# Designing a minibinder against a SmpA/OmlA domain protein

The target was the lipoprotein SmpA/OmlA domain-containing protein from Xanthomonadaceae.

Target sequence: MHRCIGATANAYAAPTAAQLAREMADAVAPSLPMRINQNLTMQTVVAGGNTITYTANFSYTREQMNQVLAQSGKSDAEARAMMRNAAKGGVCAQGPEGRAFVALGGRVRYLYRFVDGSLYETIEVASCD

Starting binder: MDDTIIAIVILVAAVILPSRLFRITARRVMRRHNGEDSEEDDEELERFYEGYEEDFEEQKRKFLEGED

A model of the two together, with the target as the first chain:
Amino acid sequence: MHRCIGATANAYAAPTAAQLAREMADAVAPSLPMRINQNLTMQTVVAGGNTITYTANFSYTREQMNQVLAQSGKSDAEARAMMRNAAKGGVCAQGPEGRAFVALGGRVRYLYRFVDGSLYETIEVASCD
Amino acid sequence: MDDTIIAIVILVAAVILPSRLFRITARRVMRRHNGEDSEEDDEELERFYEGYEEDFEEQKRKFLEGED
Repeated sequence: MHRCIGATANAYAAPTAAQLAREMADAVAPSLPMRINQNLTMQTVVAGGNTITYTANFSYTREQMNQVLAQSGKSDAEARAMMRNAAKGGVCAQGPEGRAFVALGGRVRYLYRFVDGSLYETIEVASCD
Repeated sequence: MDDTIIAIVILVAAVILPSRLFRITARRVMRRHNGEDSEEDDEELERFYEGYEEDFEEQKRKFLEGED
């Protein structure tokens, strides 16, 4: 019964979401910023409370993004919804680790910016239900 | 034809790659708390840091084929 053991709420008994978020951020932060493909650079990772936040920059301007969406035939709202669904899948459906983190109260946040730093979208995965 | 599909896959792949980084690090951190070390996780993380455009093209292909 992990709840009975966890009554102490001590990190040595079981990790908290905040401890996991910090450790995951610490594992990645020394390597950032990092270009992870032609279109995307991972800029920062920050642990704040139970939340790990990844900030990524597209190599495009907002105008270039608008042209990409026009060519796709998808509205901006549809594109953002597709990104949100993919983020939830990435956290919740790619193994037990993401679900465990979220079940402990963890939150995974993705901030996407354009090349000039202006915000495109913020995505948060806080539930795997 | 391909340009339209490429546009959609670029946006979805932009989520998949950071999510892969999250999964690799989450697994490594959680295994460490369980007393398990894995060279596979360390090697996977190192490959991710080396990031290549060829990985993006492969993710695009998998998305187009409907793979999970």

All structures and binding effects here were computed, not measured, and may be mistaken.

1. The first candidate applied V12M+L21D+R23Y+H33L to the starting binder. V12 had grazed target M82 and A86, L21 lay against target V28, R23 met target Q94, and H33 touched target P15 and hydrogen-bonded to target E23. Predicted affinity decreased, so the starting binder remained the working design. No reliable model of the complex emerged. A charge beside the nonpolar V28 and removal of the histidine's hydrogen bond were both plausible costs.

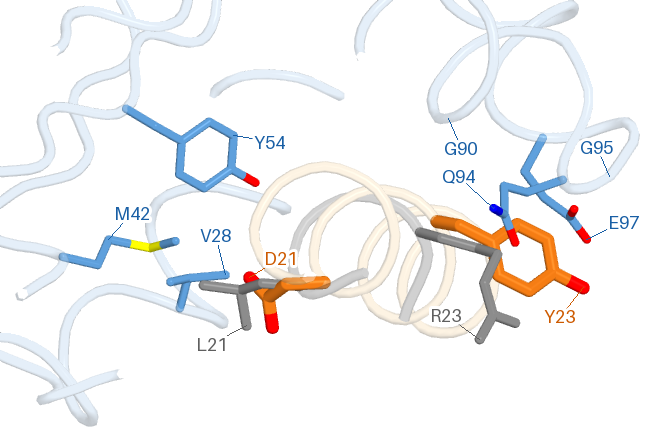
Binder R23Y and L21D near target V28, M42 and Q94, with old side chains gray, new ones orange and target residues blue. In every panel, a dashed line is a polar contact in that particular model; the text follows the consensus of the predictions, so the two can differ.

2. R27E+F56I changed an arginine that rested against target E97 and a phenylalanine on the binder's second helix that touched target N37. This candidate came out behind in the prediction and was dropped. Its placement on the target was uncertain, so repulsion between the new glutamate and E97 was only a chemical guess.

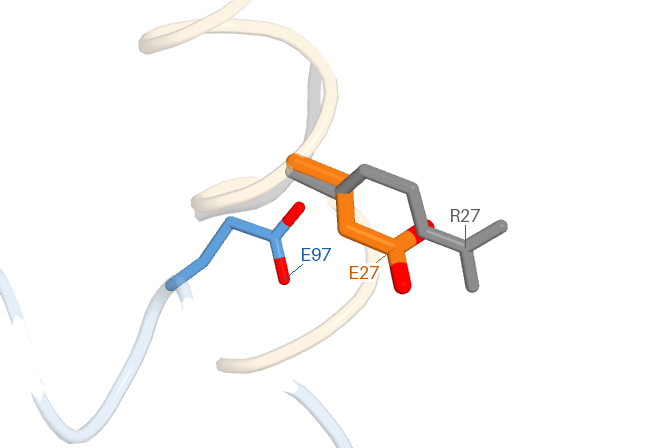
Binder R27E beside target E97.

3. D3P+T4G+I5T+V29A altered both ends of the first helix. D3 and I5 had no lasting contacts, T4 touched target S72 and hydrogen-bonded to the backbone of target Q71, and V29 lay against target L20, E23 and M24. Predicted affinity increased greatly, and this became the working design. P3 and G4 only brushed the target around V68 and Q71, while A29 kept just E23. Binder H33 lost its hydrogen bond, but I10, A14 and P18 gained packing against target F58, Y112 and Y54, respectively. The helix may have settled better against these aromatic rings, though no single mutation could be credited.

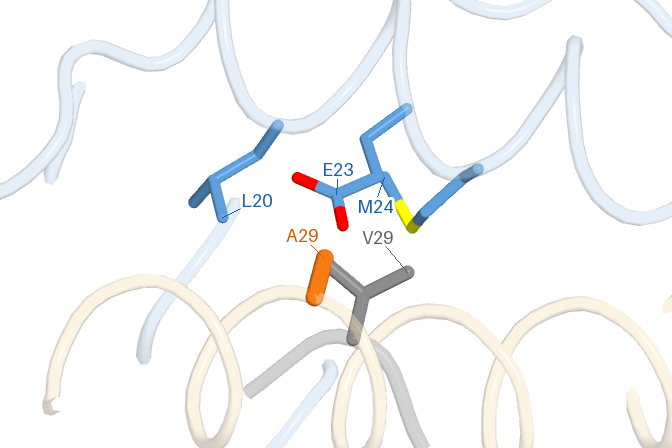
Binder V29A with target L20, E23 and M24.

4. In I10F+A14E, the original isoleucine had contacted target N39, L40, F58 and Y60. The alanine had nestled against target L40, F58 and Y112, its backbone hydrogen-bonded to that tyrosine. The candidate was expected to be a much weaker binder. F10 held no stable contact, and E14 kept the backbone bond but stopped packing against Y112. This largely nonpolar patch probably had little room for an added ring, little tolerance for a charge, or both.

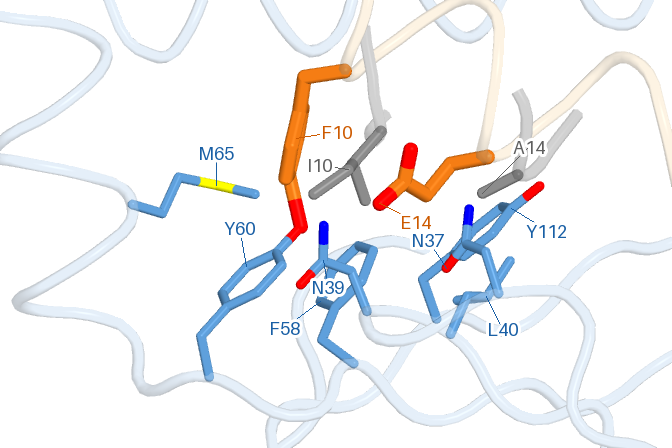
Binder A14E and I10F among target N39, L40, F58, Y60 and Y112.

5. Next came L21I+R27K+A29G+Y49A. L21 had touched target V28 and M42, R27 target E97, and A29 target E23. Y49 had leaned on target S31 and M34 and hydrogen-bonded to the backbone of target A27. The candidate ranked far lower in the prediction and could not be placed with confidence. Removing the tyrosine may have cost the second helix an anchor, and glycine may have loosened the first.

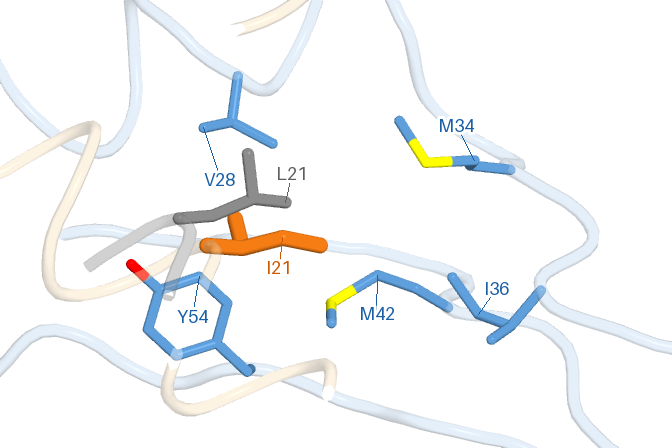
Binder L21I near target V28, M34, I36, M42 and Y54.

6. V15P+Y52P put a proline into each helix, where V15 had met target M83, A86 and A87, and Y52 had met target M34 and I36. Predicted affinity decreased sharply. Both prolines kept those neighbours, although binder I10 lost target F58 and binder L21 lost target V28. Proline lacks the backbone NH that hydrogen-bonds within a helix, so helix strain was a likely cause.

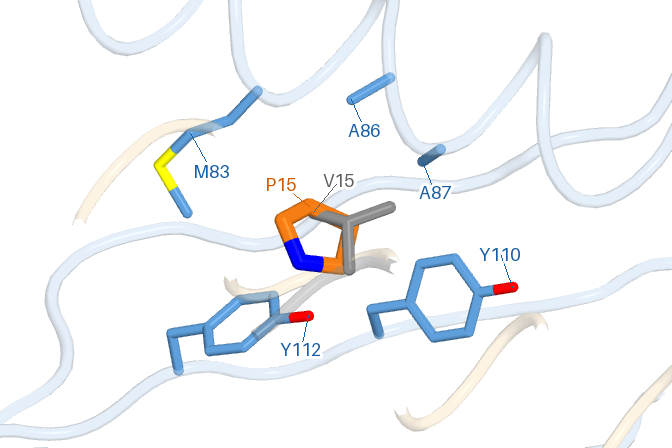
Binder V15P with target M83, A86, A87, Y110 and Y112.

7. Y52H+E53S changed adjacent residues of the second helix. Y52 had rested on target M34 and I36, while E53 only skimmed target R35 and I36. The pair was expected to hurt binding. H52 kept the tyrosine's partners and added a hydrogen bond to the R35 backbone, whereas S53 had no steady partner. Packing lost along the first helix, including binder P18 against target Y54, may have outweighed the new bond.

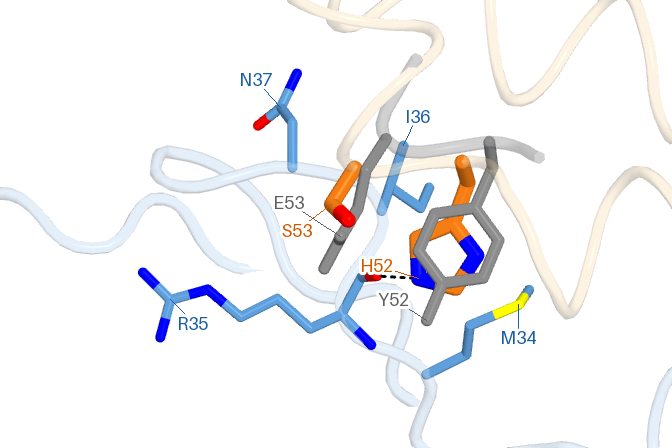
Binder Y52H and E53S alongside target M34, R35, I36 and N37.

8. A26W+Y49M replaced an alanine in light contact with target M24 and E97, along with the tyrosine that engaged target A27, S31 and M34. The candidate came out far behind in the prediction, with no dependable bound structure. Tryptophan may have been too bulky for its site, and methionine had no hydroxyl with which to reproduce the tyrosine's hydrogen bond.

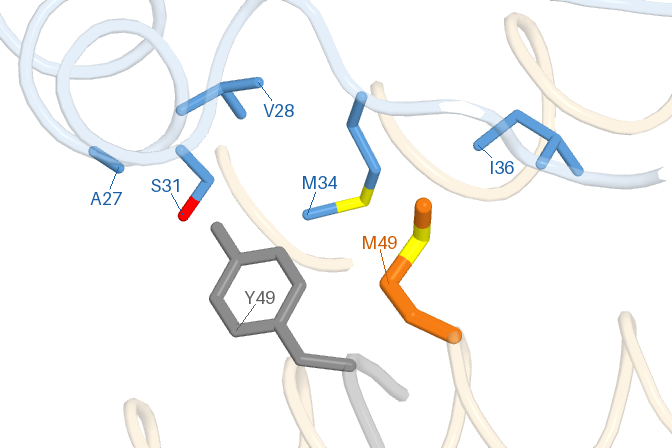
Binder Y49M near target A27, S31 and M34.

9. In D2N+P18I, the aspartate had only grazed target Q71, while the proline sat midway along the first helix against target M42, Y54 and Y110. This candidate was expected to be a stronger binder and became the working design. I18 kept the proline's partners, while N2 and the backbone of binder G4 both hydrogen-bonded to target S72. Isoleucine plausibly allowed a more regular helix while still filling a hydrophobic site, but the new bonds could also have contributed.

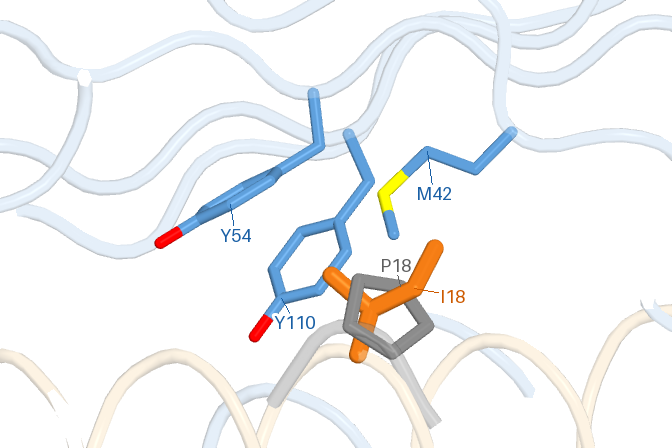
Binder P18I with target M42, Y54 and Y110.

10. A7Q+Y52P changed an alanine tucked against target Y60 and M65, and a tyrosine that now lay along target M34, R35 and I36, hydrogen-bonded to the R35 backbone. The prediction ranked it lower. Q7 traded the alanine's partners for target V68 and a hydrogen bond to target N39. P52 scarcely reached the target, and binder N2 let go of target S72. Proline probably compromised the second helix, and glutamine may have displaced the start of the first.

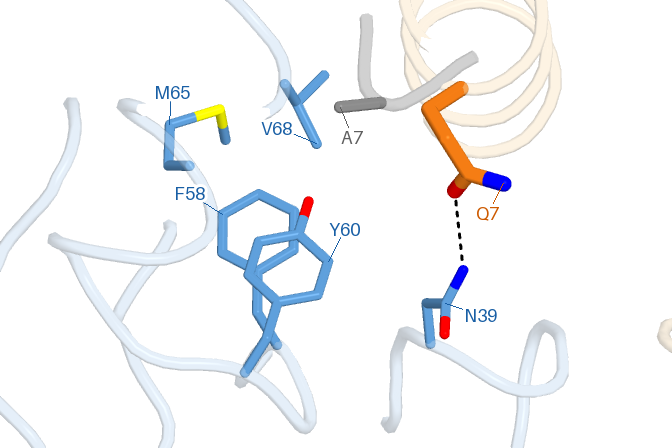
Binder A7Q among target N39, Y60, M65 and V68.

11. N2D+A29I restored aspartate where N2 had hydrogen-bonded to target S72, and enlarged the alanine touching target E23. Predicted affinity was essentially unchanged, and the working design was retained. D2 also bonded to S72, and I29 added target M24. Position 29 therefore seemed to have room for a branched side chain. The result also hinted that P18I had driven the earlier gain, although the two mutations here could have offset each other.

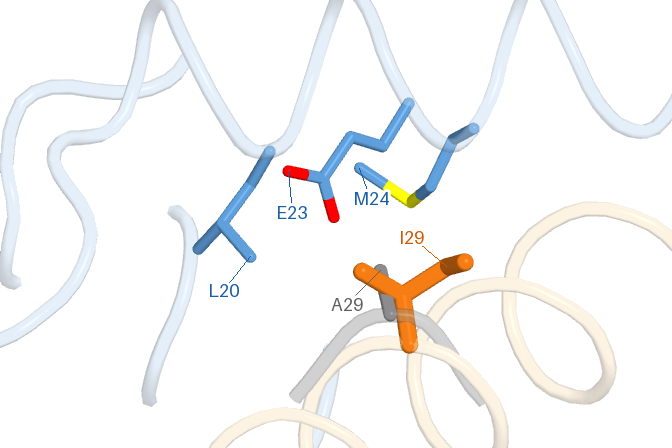
Binder A29I beside target L20, E23 and M24.

12. N2F+L11A+A14K+F22W followed. N2 had bonded to target S72, L11 had contacted target F58, M83, Y112 and Y120, and A14 had touched target Y112. F22 had filled a target pocket lined by M24, I52, Y54, V91, G98, F101 and V108. Together the mutations were expected to hurt binding badly. F2 made no lasting contact, A11 lost both tyrosines, and K14 lay against target L40, A56 and Y112. W22 stayed in the pocket, exchanging target I52 for E97. Lost leucine packing and a charge in nonpolar surroundings were likely costs, leaving the tryptophan's own effect unknown.

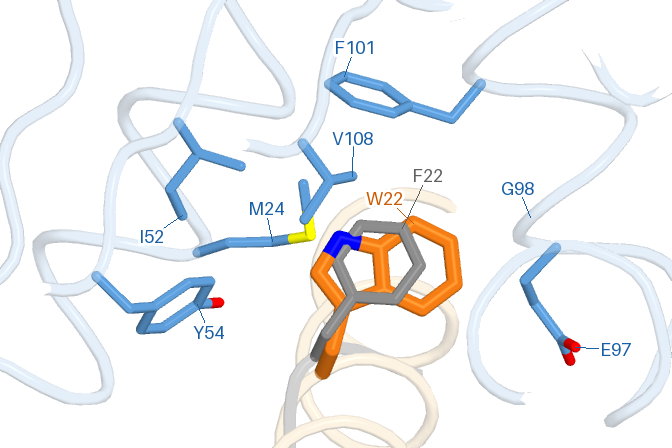
Binder F22W with target M24, I52, Y54, F101 and V108.

13. I8W+L21R replaced an isoleucine lying against target L69, K74, A79 and M82, and the leucine against target V28. A large decrease in predicted affinity followed. W8 kept the same partners, R21 had no stable contact, and binder N2 and P3 came away from the target. The bulky ring may have lifted the start of the helix, while arginine seemed a poor match for a nonpolar surface.

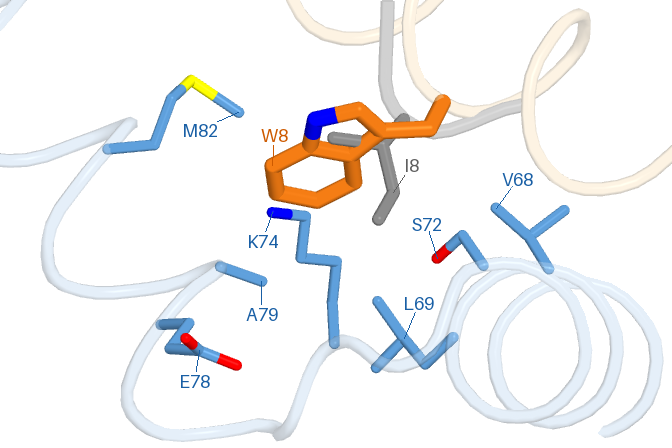
Binder I8W near target L69, K74, A79 and M82, with the old binder laid onto the new pose.

14. A7Y+L17Y+G35L+F56E spanned both helices and their connecting loop. A7 had touched target Y60 and M65, L17 target I36, and F56 target I36, N37 and L40, while G35 had no regular partner. The candidate ranked much lower in the prediction. Y7 added target V68 and L69, Y17 kept I36, and L35 reached target A11, but E56 lost all the phenylalanine's contacts. That loss, or crowding by Y7 that detached binder N2 and P3, may have outweighed the extra packing.

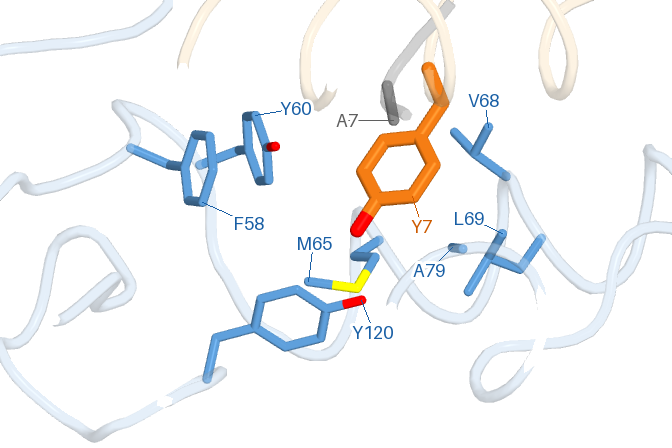
Binder A7Y among target Y60, M65, V68 and L69.

15. The next candidate carried N2K+V15L+L21F+H33N. N2 had bonded to target S72, and V15 had sat among target M83, A86, A87, Y110 and Y112, its backbone bonded to the last. L21 had met target V28, and H33 had touched target P15 and Q19 while bonding to target E23. It was expected to be a weaker binder. F21 gained target M34 and M42, but K2, L15 and N33 each lost their predecessor's hydrogen bond. Those losses, or a poorer fit of the longer leucine, could have explained the decline.

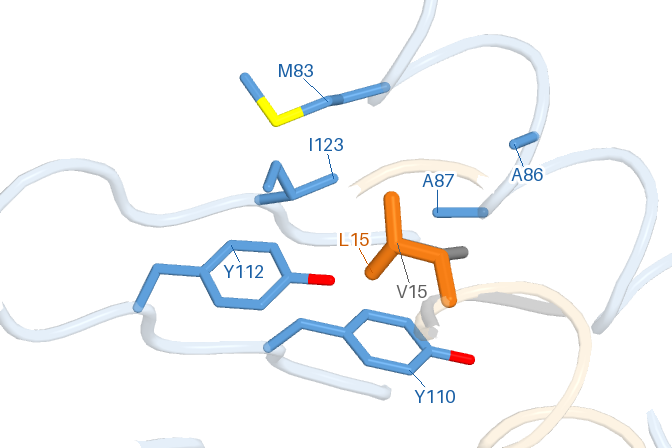
Binder V15L near target M83, A86, A87, Y110 and Y112.

16. S19I+A29Y enlarged two small residues. S19 had touched target G90 and hydrogen-bonded to target Y110, and A29 had touched target E23. The prediction put this candidate behind the working design. I19 contacted target A87, G90 and Y110 without the hydrogen bond, and Y29 spread onto target P15, Q19 and L20. Meanwhile binder F22 lost target I52 and binder M30 lost target F101, suggesting that the added bulk had shifted the helix.

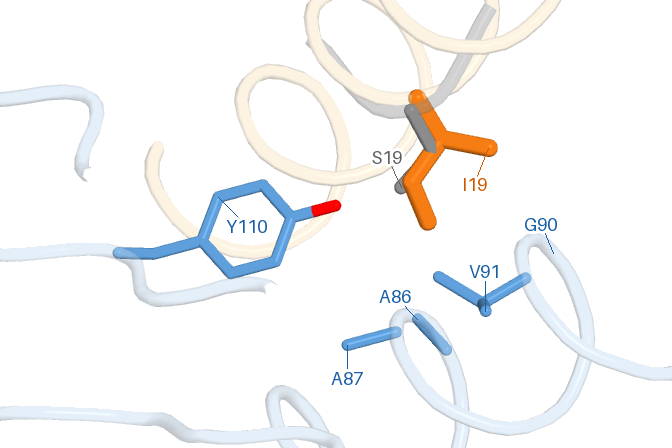
Binder S19I with target A87, G90 and Y110.

17. N2H+E67R changed both ends of the chain, where N2 had bonded to target S72 and E67 had no persistent contact. The candidate came out about level in the prediction and was not carried forward. H2 touched S72 without a hydrogen bond, and R67 found no partner. The bond at position 2 thus appeared dispensable, though a new backbone bond between binder G4 and target V68 may have compensated.

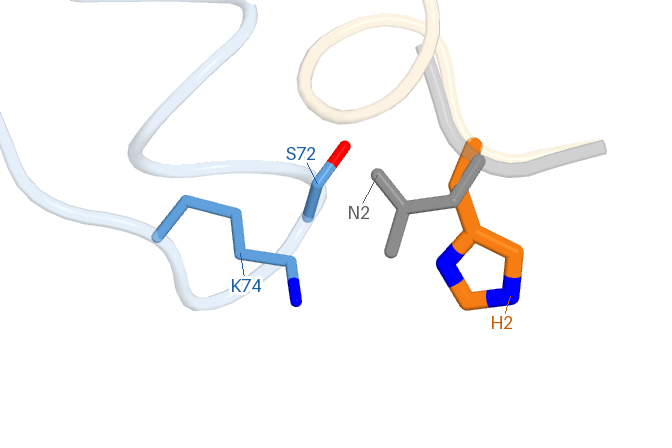
Binder N2H beside target S72 and K74.

18. F22V+Y52R replaced the phenylalanine in the pocket around target M24, Y54 and F101, and the tyrosine along target M34, R35 and I36. Predicted affinity decreased. V22 reached only target Y54 and V108, whereas R52 kept M34, I36 and the bond to the R35 backbone. An underfilled pocket seemed the likelier cause, although neither mutation was tested alone.

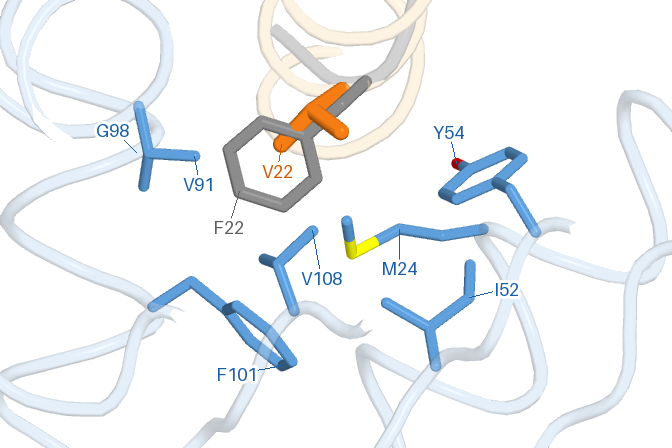
Binder F22V among target M24, I52, Y54, V91, F101 and V108.

The best design overall was candidate 9, which carried D2N+D3P+T4G+I5T+P18I+V29A and was expected to be a much stronger binder than the start, with a confidently modelled interface.

Final binder: MNPGTIAIVILVAAVILISRLFRITARRAMRRHNGEDSEEDDEELERFYEGYEEDFEEQKRKFLEGED

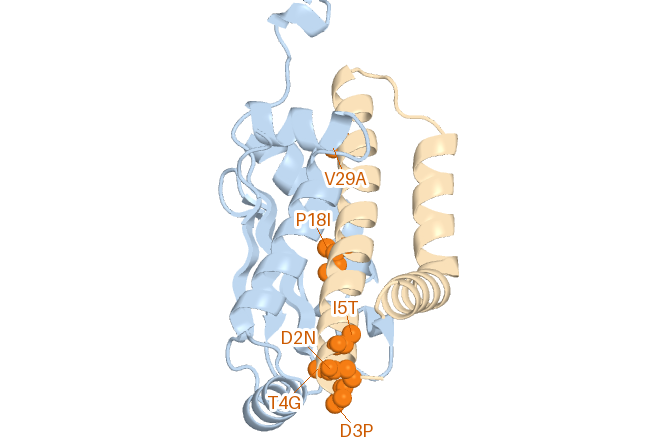
The final complex, with the target pale blue, the binder pale orange and side chains that differ from the start as orange spheres.

The predictions favored a long helix with a closely fitted nonpolar face. Binder I8, I10, L11, V15, I18 and L21 supplied aliphatic packing, and F22 filled the pocket around target Y54 and F101. Small residues were favored between them: alanine at binder positions 7 and 14, and serine at 19 to hydrogen-bond with target Y110. On the second helix, aromatic Y49, Y52 and F56 covered the target around M34 and I36, with the tyrosines also bonding to its backbone. Binder position 2 accepted several polar side chains, and position 29 accepted alanine or isoleucine.

The predictions disfavored candidates with proline inside a helix, as opposed to its start, with charges at binder positions 14, 21 or 56, with extra bulk at 7, 8, 10 or 19, or without the rings at 22 or 49. Because mutations always came in groups, each of these preferences remained an inference.